Engineer: The target is a YkuS family protein from Bacillales, and this site sets greasy helix and strand surfaces beside loops rich in aspartate. How does one nanobody satisfy both kinds of chemistry?

Target sequence: MAKIAVEKPFDDVKEALEQKGHQVDLVESDQELTGYDLGVIRVQNDGDNDLYDFPVVSIEGMSIDEVVERVSDYVEKMK

Starting nanobody: QVQLVESGGGLVQAGGSLRLSCAASGFDVSISTMRWYRQAPGKEREWVAAIQPLVDRTYYADSVKGRFTISRDNAKNTVYLQMNSLKPEDTAVYYCNVKARRGSGPWQEYWGQGTQVTVSA

Modelled complex:
């Protein structure tokens, strides 16, 4: 189980990840965030800006099934 | 322990190419946001390129876009920076960077020692 921050409005991503047993919070992009293992947040040009200590990924162009699979792989590797 | 070791720097003529390597240990590059920075003498360190975990989405500073390519080899736990069409302005020490955690510990930022790239006119 991982604690995941998911940017609004990706409620469908949140629900899918919760069905896999993860703890998921919907968050605002300007919200102070600590204690997460991963952020699923839209990132446009974030290469220089390291706002969060945990990894953040952009899922633009991915299906929900692809996102769930990649997050599951991440959780297994971070253990 | 987390460690980053850059290599592949050197002296090259303008218009030439170099490939930098960042060999990582103590964490998995496939689940980390890996970045390259550079610092010229007397200048502030500036960001150059990044590659996201999970997907191979890449980002570049405007000054290098179209000329530099960041990539990752998960089997070797290594990140690369391919630098083409080099200019004298690219002369700098290049650093590899990651935020990583060990077990359930806090996320920490790690830097390599750097590798010198010198581009002559």
């Amino acid at each position: 189980m991982a604690k995941i921050a998911v940017e609004k409005p990706f409620d469908d991503v949140k629900e899918a990840l919760e069905q896999k047993g993860h703890q998921v919070d919907l968050v605002e992009s300007d919200q102070e965030l600590t204690g997460y293992d991963l952020g699923v947040i839209r990132v446009q040009n974030d290469g220089d800006n390291d706002l969060y200590d945990f990894p953040v990924v952009s899922i633009e162009g991915m299906s929900i099934d692809e996102v769930v699979e990649r997050v599951s792989d991440y959780v297994e590797k971070m253990k | 322990q987390v460690q980053l070791v850059e290599s592949g720097g050197g002296l090259v003529q303008a218009g030439g190419s170099l490939r930098l390597s960042c060999a990582a240990s103590g964490f998995d590059v496939s689940i980390s946001t890996m970045r390259w920075y550079r610092q010229a003498p007397g200048k502030e360190r500036e960001w150059v390129a990044a590659i996201q975990p999970l997907v191979d989405r890449t980002y570049y500073a405007d000054s290098v876009k179209g000329r530099f390519t960041i990539s990752r080899d998960n089997a070797k736990n290594t990140v690369y920076l391919q630098m083409n069409s080099l200019k004298p302005e690219d002369t700098a020490v290049y650093y590899c960077n990651v935020k990583a955690r060990r077990g359930s510990g806090p996320w920490q930022e790690y830097w390599g020692q750097g590798t010198q790239v010198t581009v002559s006119a």

Analyst: We can ask that residue by residue. All the structures and changes in binding here come from prediction, not measurement. Each round modifies the parent, meaning the best design so far. Numbering is sequential along each chain, with no antibody scheme.

Engineer: The first replacement is R57E in the binder's CDR2, where arginine hydrogen bonds to the backbone of target E60. What happens?

Analyst: The variant is expected to be a weaker binder. It has no reliable docked structure, but placing a carboxylate near the acidic E60 plausibly causes repulsion.

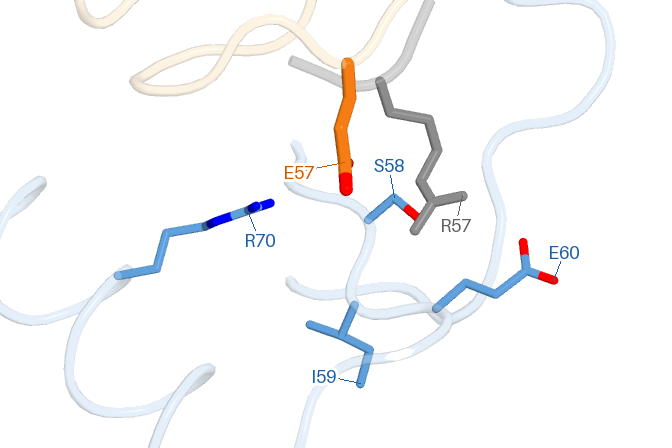
R57E near target S58, I59, E60 and R70, with the old side chain gray, the new one orange and target residues blue, as in every close-up. The close-ups each come from a single predicted structure, whose polar contacts are dashed; some don't hold up in repeat predictions, and the text doesn't count them.

Engineer: Next come P53V and K99D. In CDR2, P53 rests on target V57. In CDR3, K99 forms salt bridges with target D50 and D53 and bonds to the Y52 backbone.

Analyst: The calculation strongly disfavors the pair and settles on no clear pose. An aspartate facing two aspartates is an obvious suspect, though losing proline's rigidity could also matter.

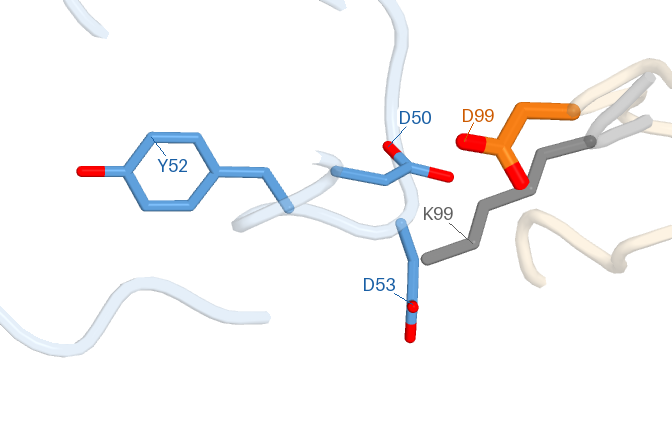
K99D, laid onto the parent's pose, with target D50, Y52 and D53.

Engineer: What about K99I, a neutral side chain in place of those salt bridges, together with S30G? The binder's S30 only grazes target K77.

Analyst: This is expected to reduce affinity greatly, and the pose is uncertain. Isoleucine cannot pair with the acidic loop, which may be the cause, but the glycine's share is unknown.

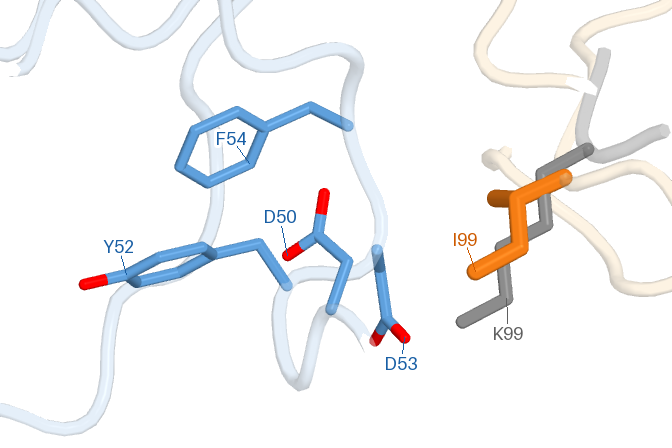
K99I with target D50, Y52, D53 and F54.

Engineer: Then L54F in CDR2. The leucine nestles among target L38, V57, R70 and Y74, and its backbone bonds to R70.

Analyst: A weaker binder is expected. Without a dependable pose I can only infer that a rigid ring is too bulky for this pocket between strand and helix.

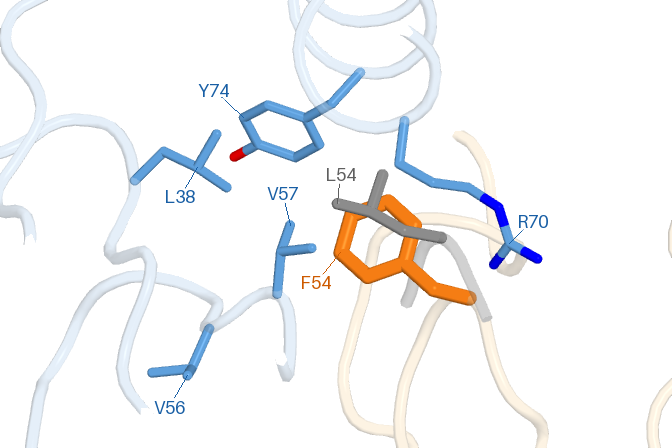
L54F with target L38, V56, V57, R70 and Y74.

Engineer: How do I31H and V55I fare? I31 in CDR1 lies against Y74, K77 and M78 on the target's helix, while V55 in CDR2 touches target M62.

Analyst: They are heavily disfavored by the calculation, with no convincing placement. Polar histidine may suit that largely greasy surface poorly, although the two effects cannot be separated.

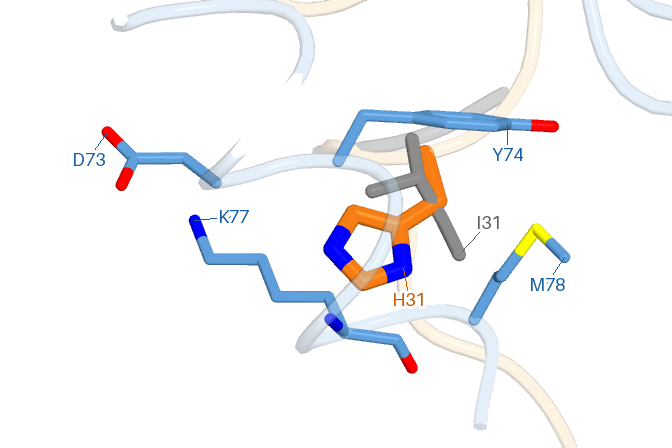
I31H, laid onto the parent's pose, with target D73, Y74, K77 and M78.

Engineer: And S30R alone, at the serine that brushes target K77?

Analyst: It is expected to reduce affinity. No trustworthy pose emerges, but bringing a positive charge toward a lysine could be the cost.

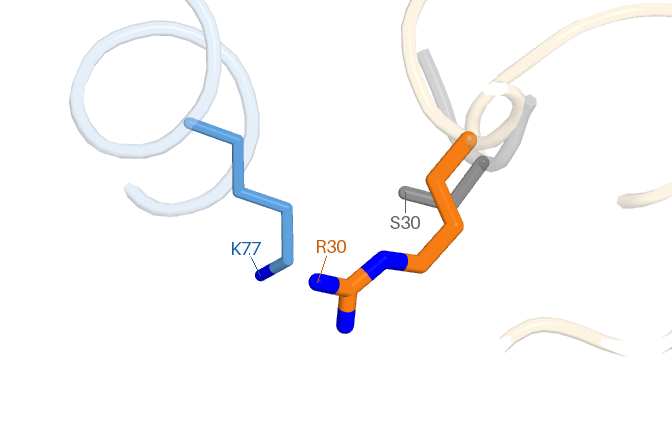
S30R with target K77.

Engineer: W107Y swaps one aromatic for another in CDR3. The tryptophan covers target D37, D53, F54 and P55.

Analyst: The calculation disfavors tyrosine and leaves the docking unresolved. A single ring probably covers less of this broad patch than the indole does. The starting design is still the parent.

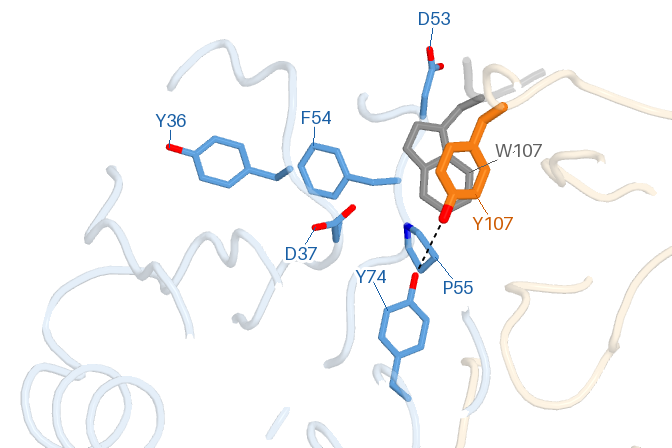
W107Y with target Y36, D37, D53, F54, P55 and Y74.

Engineer: Now Q52E and R57N, both in CDR2. Q52 contacts target V57 and bonds to the S58 backbone, and R57 bonds to the E60 backbone.

Analyst: This variant is expected to be a stronger binder, and it becomes the parent. E52 keeps the glutamine's contacts and adds packing and a hydrogen bond with target N45. N57 bonds to the S58 backbone, and the binder's K99 gains a bond to the target's D50 backbone. The richer polar network may explain the gain, though neither replacement can claim it alone.

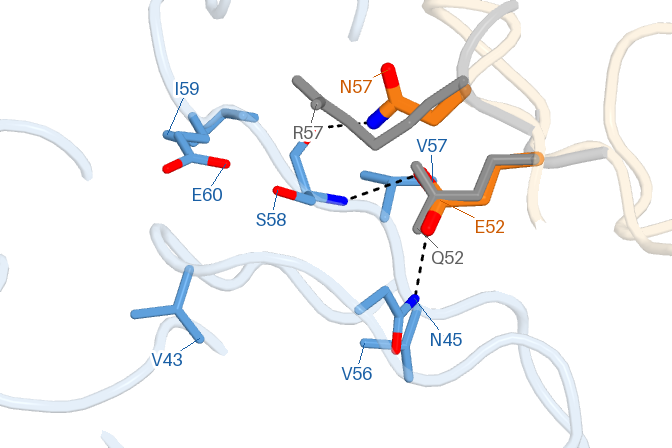
Q52E and R57N with target V43, N45, V56, V57, S58, I59 and E60.

Engineer: What of R35H with Y59T? In this parent, the binder's R35 bonds to the backbone of target G47 and N49, and its Y59 lies on Q44, N45 and G47.

Analyst: A much weaker binder is expected, with no well-defined complex. Both new side chains are shorter, so either may fall short of that target loop.

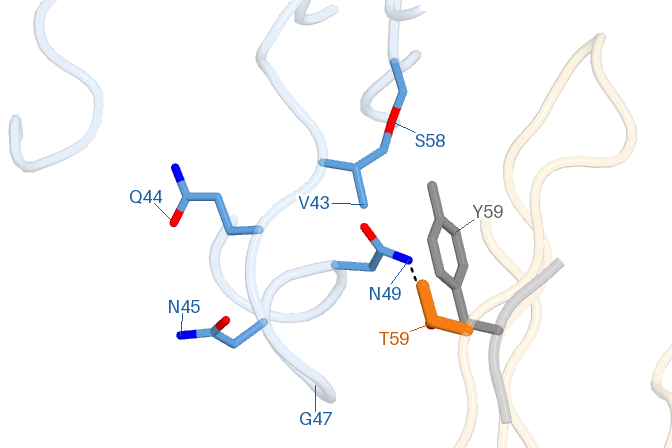
Y59T with target V43, Q44, N45, G47, N49 and S58.

Engineer: The next round combines I31L and V55F. I31 still meets target Y74, K77 and M78, and V55 meets only M62.

Analyst: The pair is expected to enhance affinity and is carried forward. L31 keeps the same partners, while F55 spreads across target I59, M62, V67 and R70. Elsewhere, the binder's L54 picks up V71 and its R101 picks up M78, though E52 loses its packing on N45. The ring's extra buried surface is the likeliest reason, but leucine may contribute.

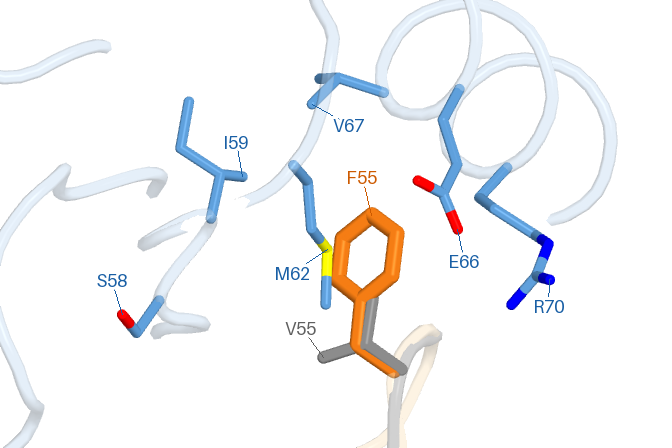
V55F with target S58, I59, M62, E66, V67 and R70.

Engineer: Then P53M by itself. The proline now sits against target P55 and V57.

Analyst: Methionine is strongly disfavored by the calculation, and its pose is unreliable. Proline probably both fits snugly and holds CDR2 in shape, which a long, flexible side chain would not. That may apply to the earlier valine too.

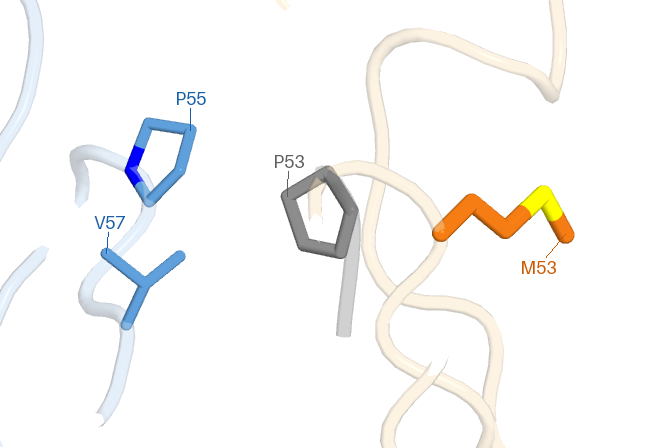
P53M with target P55 and V57.

Engineer: E52Q and F55V restore two starting residues. E52 bonds to target N45 and the S58 backbone and touches V57, while F55 covers I59, M62, V67 and R70.

Analyst: Together they are expected to reduce affinity sharply. V55 reaches only M62. Q52 keeps V57 and bonds to the V56 and S58 backbone, but loses N45. The binder's W47 and K99 each lose a backbone bond, and R101 leaves target M78. This supports the value of E52 and F55 jointly, without dividing the credit.

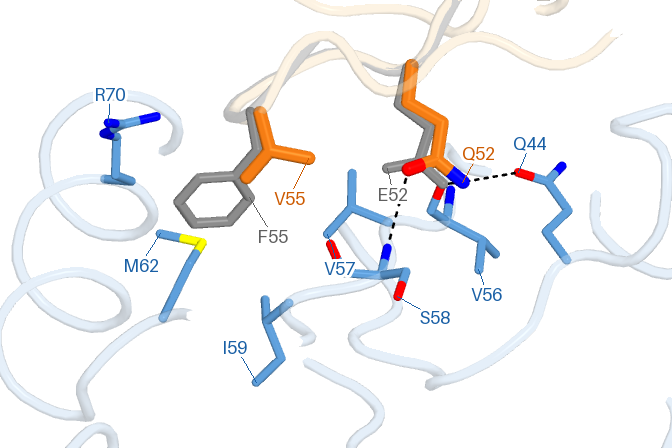
F55V and E52Q with target Q44, V56, V57, S58, I59, M62 and R70.

Engineer: What does R101K do in CDR3? The arginine forms a salt bridge with target D37 and leans on M78.

Analyst: Lysine is favored by the calculation, so this is the new parent. It keeps both interactions, while the binder's L31 loses touch with M78. The contacts do not explain the improvement.

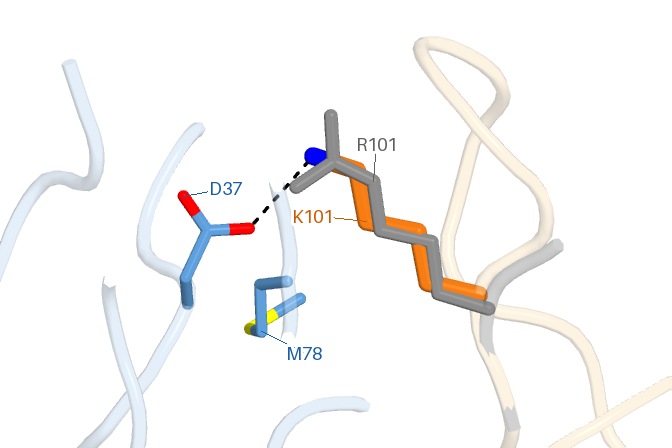
R101K with target D37 and M78.

Engineer: Next are S32G and R35Q in CDR1. S32 skims target P55, and R35 bonds to the G47 and N49 backbone.

Analyst: This one is expected to be a weaker binder. G32 still skims P55, but Q35 hardly reaches N49. The binder's W47 loses its G47 bond and D48 contact, and A50 loses G47, despite new contacts of W47 with target D46 and F55 with V57. Arginine probably helps hold that loop in place, although the glycine may also cost something.

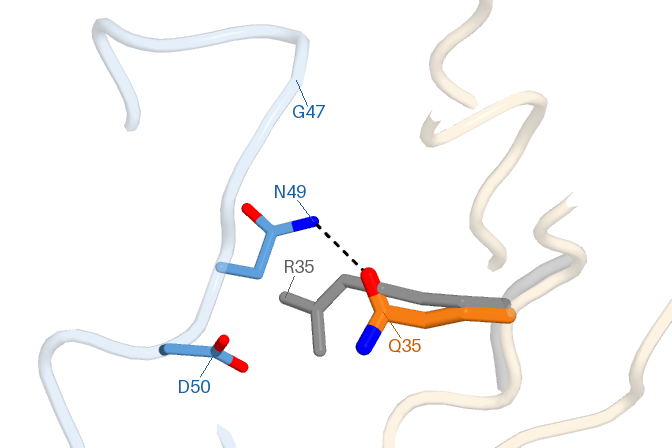
R35Q with target G47, N49 and D50.

Engineer: And K99Y? The binder's lysine now pairs with target D53 and bonds to the D50 and Y52 backbone.

Analyst: A large loss of affinity is expected, and no credible pose remains. Tyrosine, like aspartate and isoleucine before it, lacks the positive charge this acidic loop seems to need. This time the replacement stands alone, which firms up that reading.

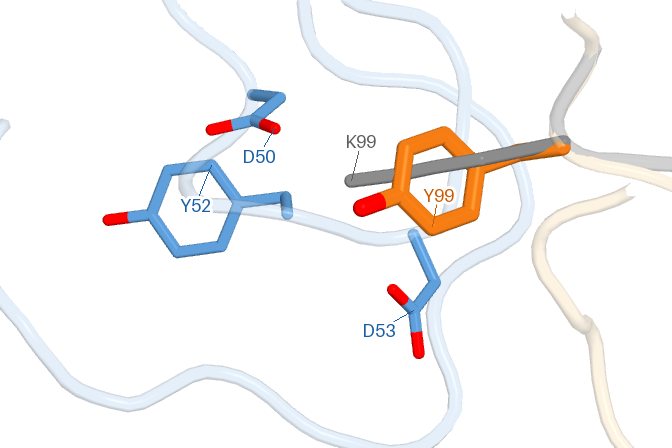
K99Y, laid onto the parent's pose, with target D50, Y52 and D53.

Engineer: Now N57E with K101R. N57 bonds to the target's S58 backbone, and K101 engages D37 and M78.

Analyst: The calculation disfavors this by a wide margin. R101 keeps both partners, but E57 finds no lasting contact. The binder's W47, E52 and K99 each lose a hydrogen bond, while F55 gains target V57 and Y59 gains D46. Both replacements probably hurt, since glutamate at 57 and arginine at 101 each came out behind in single comparisons.

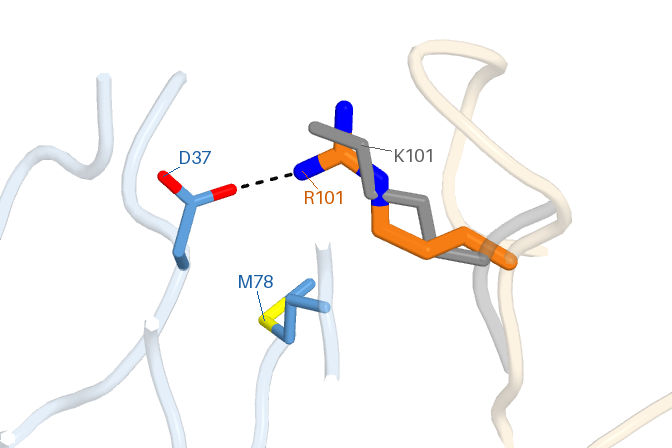
K101R with target D37 and M78.

Engineer: Which design is best overall?

Analyst: The one carrying I31L, Q52E, V55F, R57N and R101K. It is expected to be a much stronger binder than the start, though its modelled interface is only moderately certain.

Final nanobody: QVQLVESGGGLVQAGGSLRLSCAASGFDVSLSTMRWYRQAPGKEREWVAAIEPLFDNTYYADSVKGRFTISRDNAKNTVYLQMNSLKPEDTAVYYCNVKAKRGSGPWQEYWGQGTQVTVSA

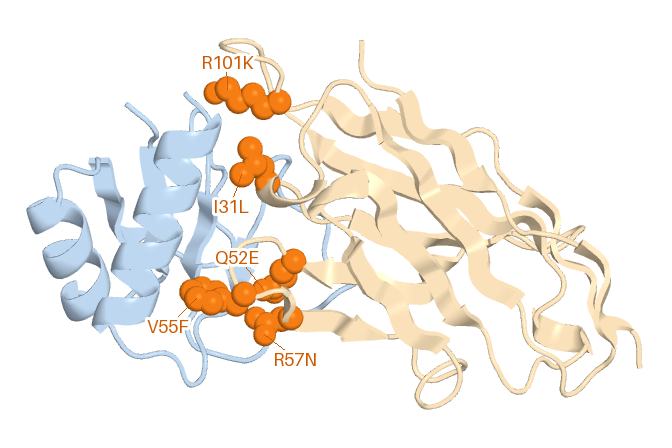
The final complex, with the target pale blue, the binder pale orange and side chains that differ from the start as orange spheres.

Engineer: So what does this target want from a binder?

Analyst: On the greasy side, the predictions favor hydrophobic residues matched to the space: leucine at binder position 31 against target Y74, leucine at 54 in the pocket by L38, and phenylalanine at 55 over I59, M62 and V67. They also favor keeping proline at 53 and a broad tryptophan at 107.

On the polar side, they favor lysines at 99 and 101 facing target D53 and D37. Paired replacements point to R35 and Y59 against the G47 loop, and to E52 and N57 bonding around N45 and S58. They disfavor glutamate at 57, arginine at 30, a ring at 54, and any tried replacement that removes the positive charge at 99.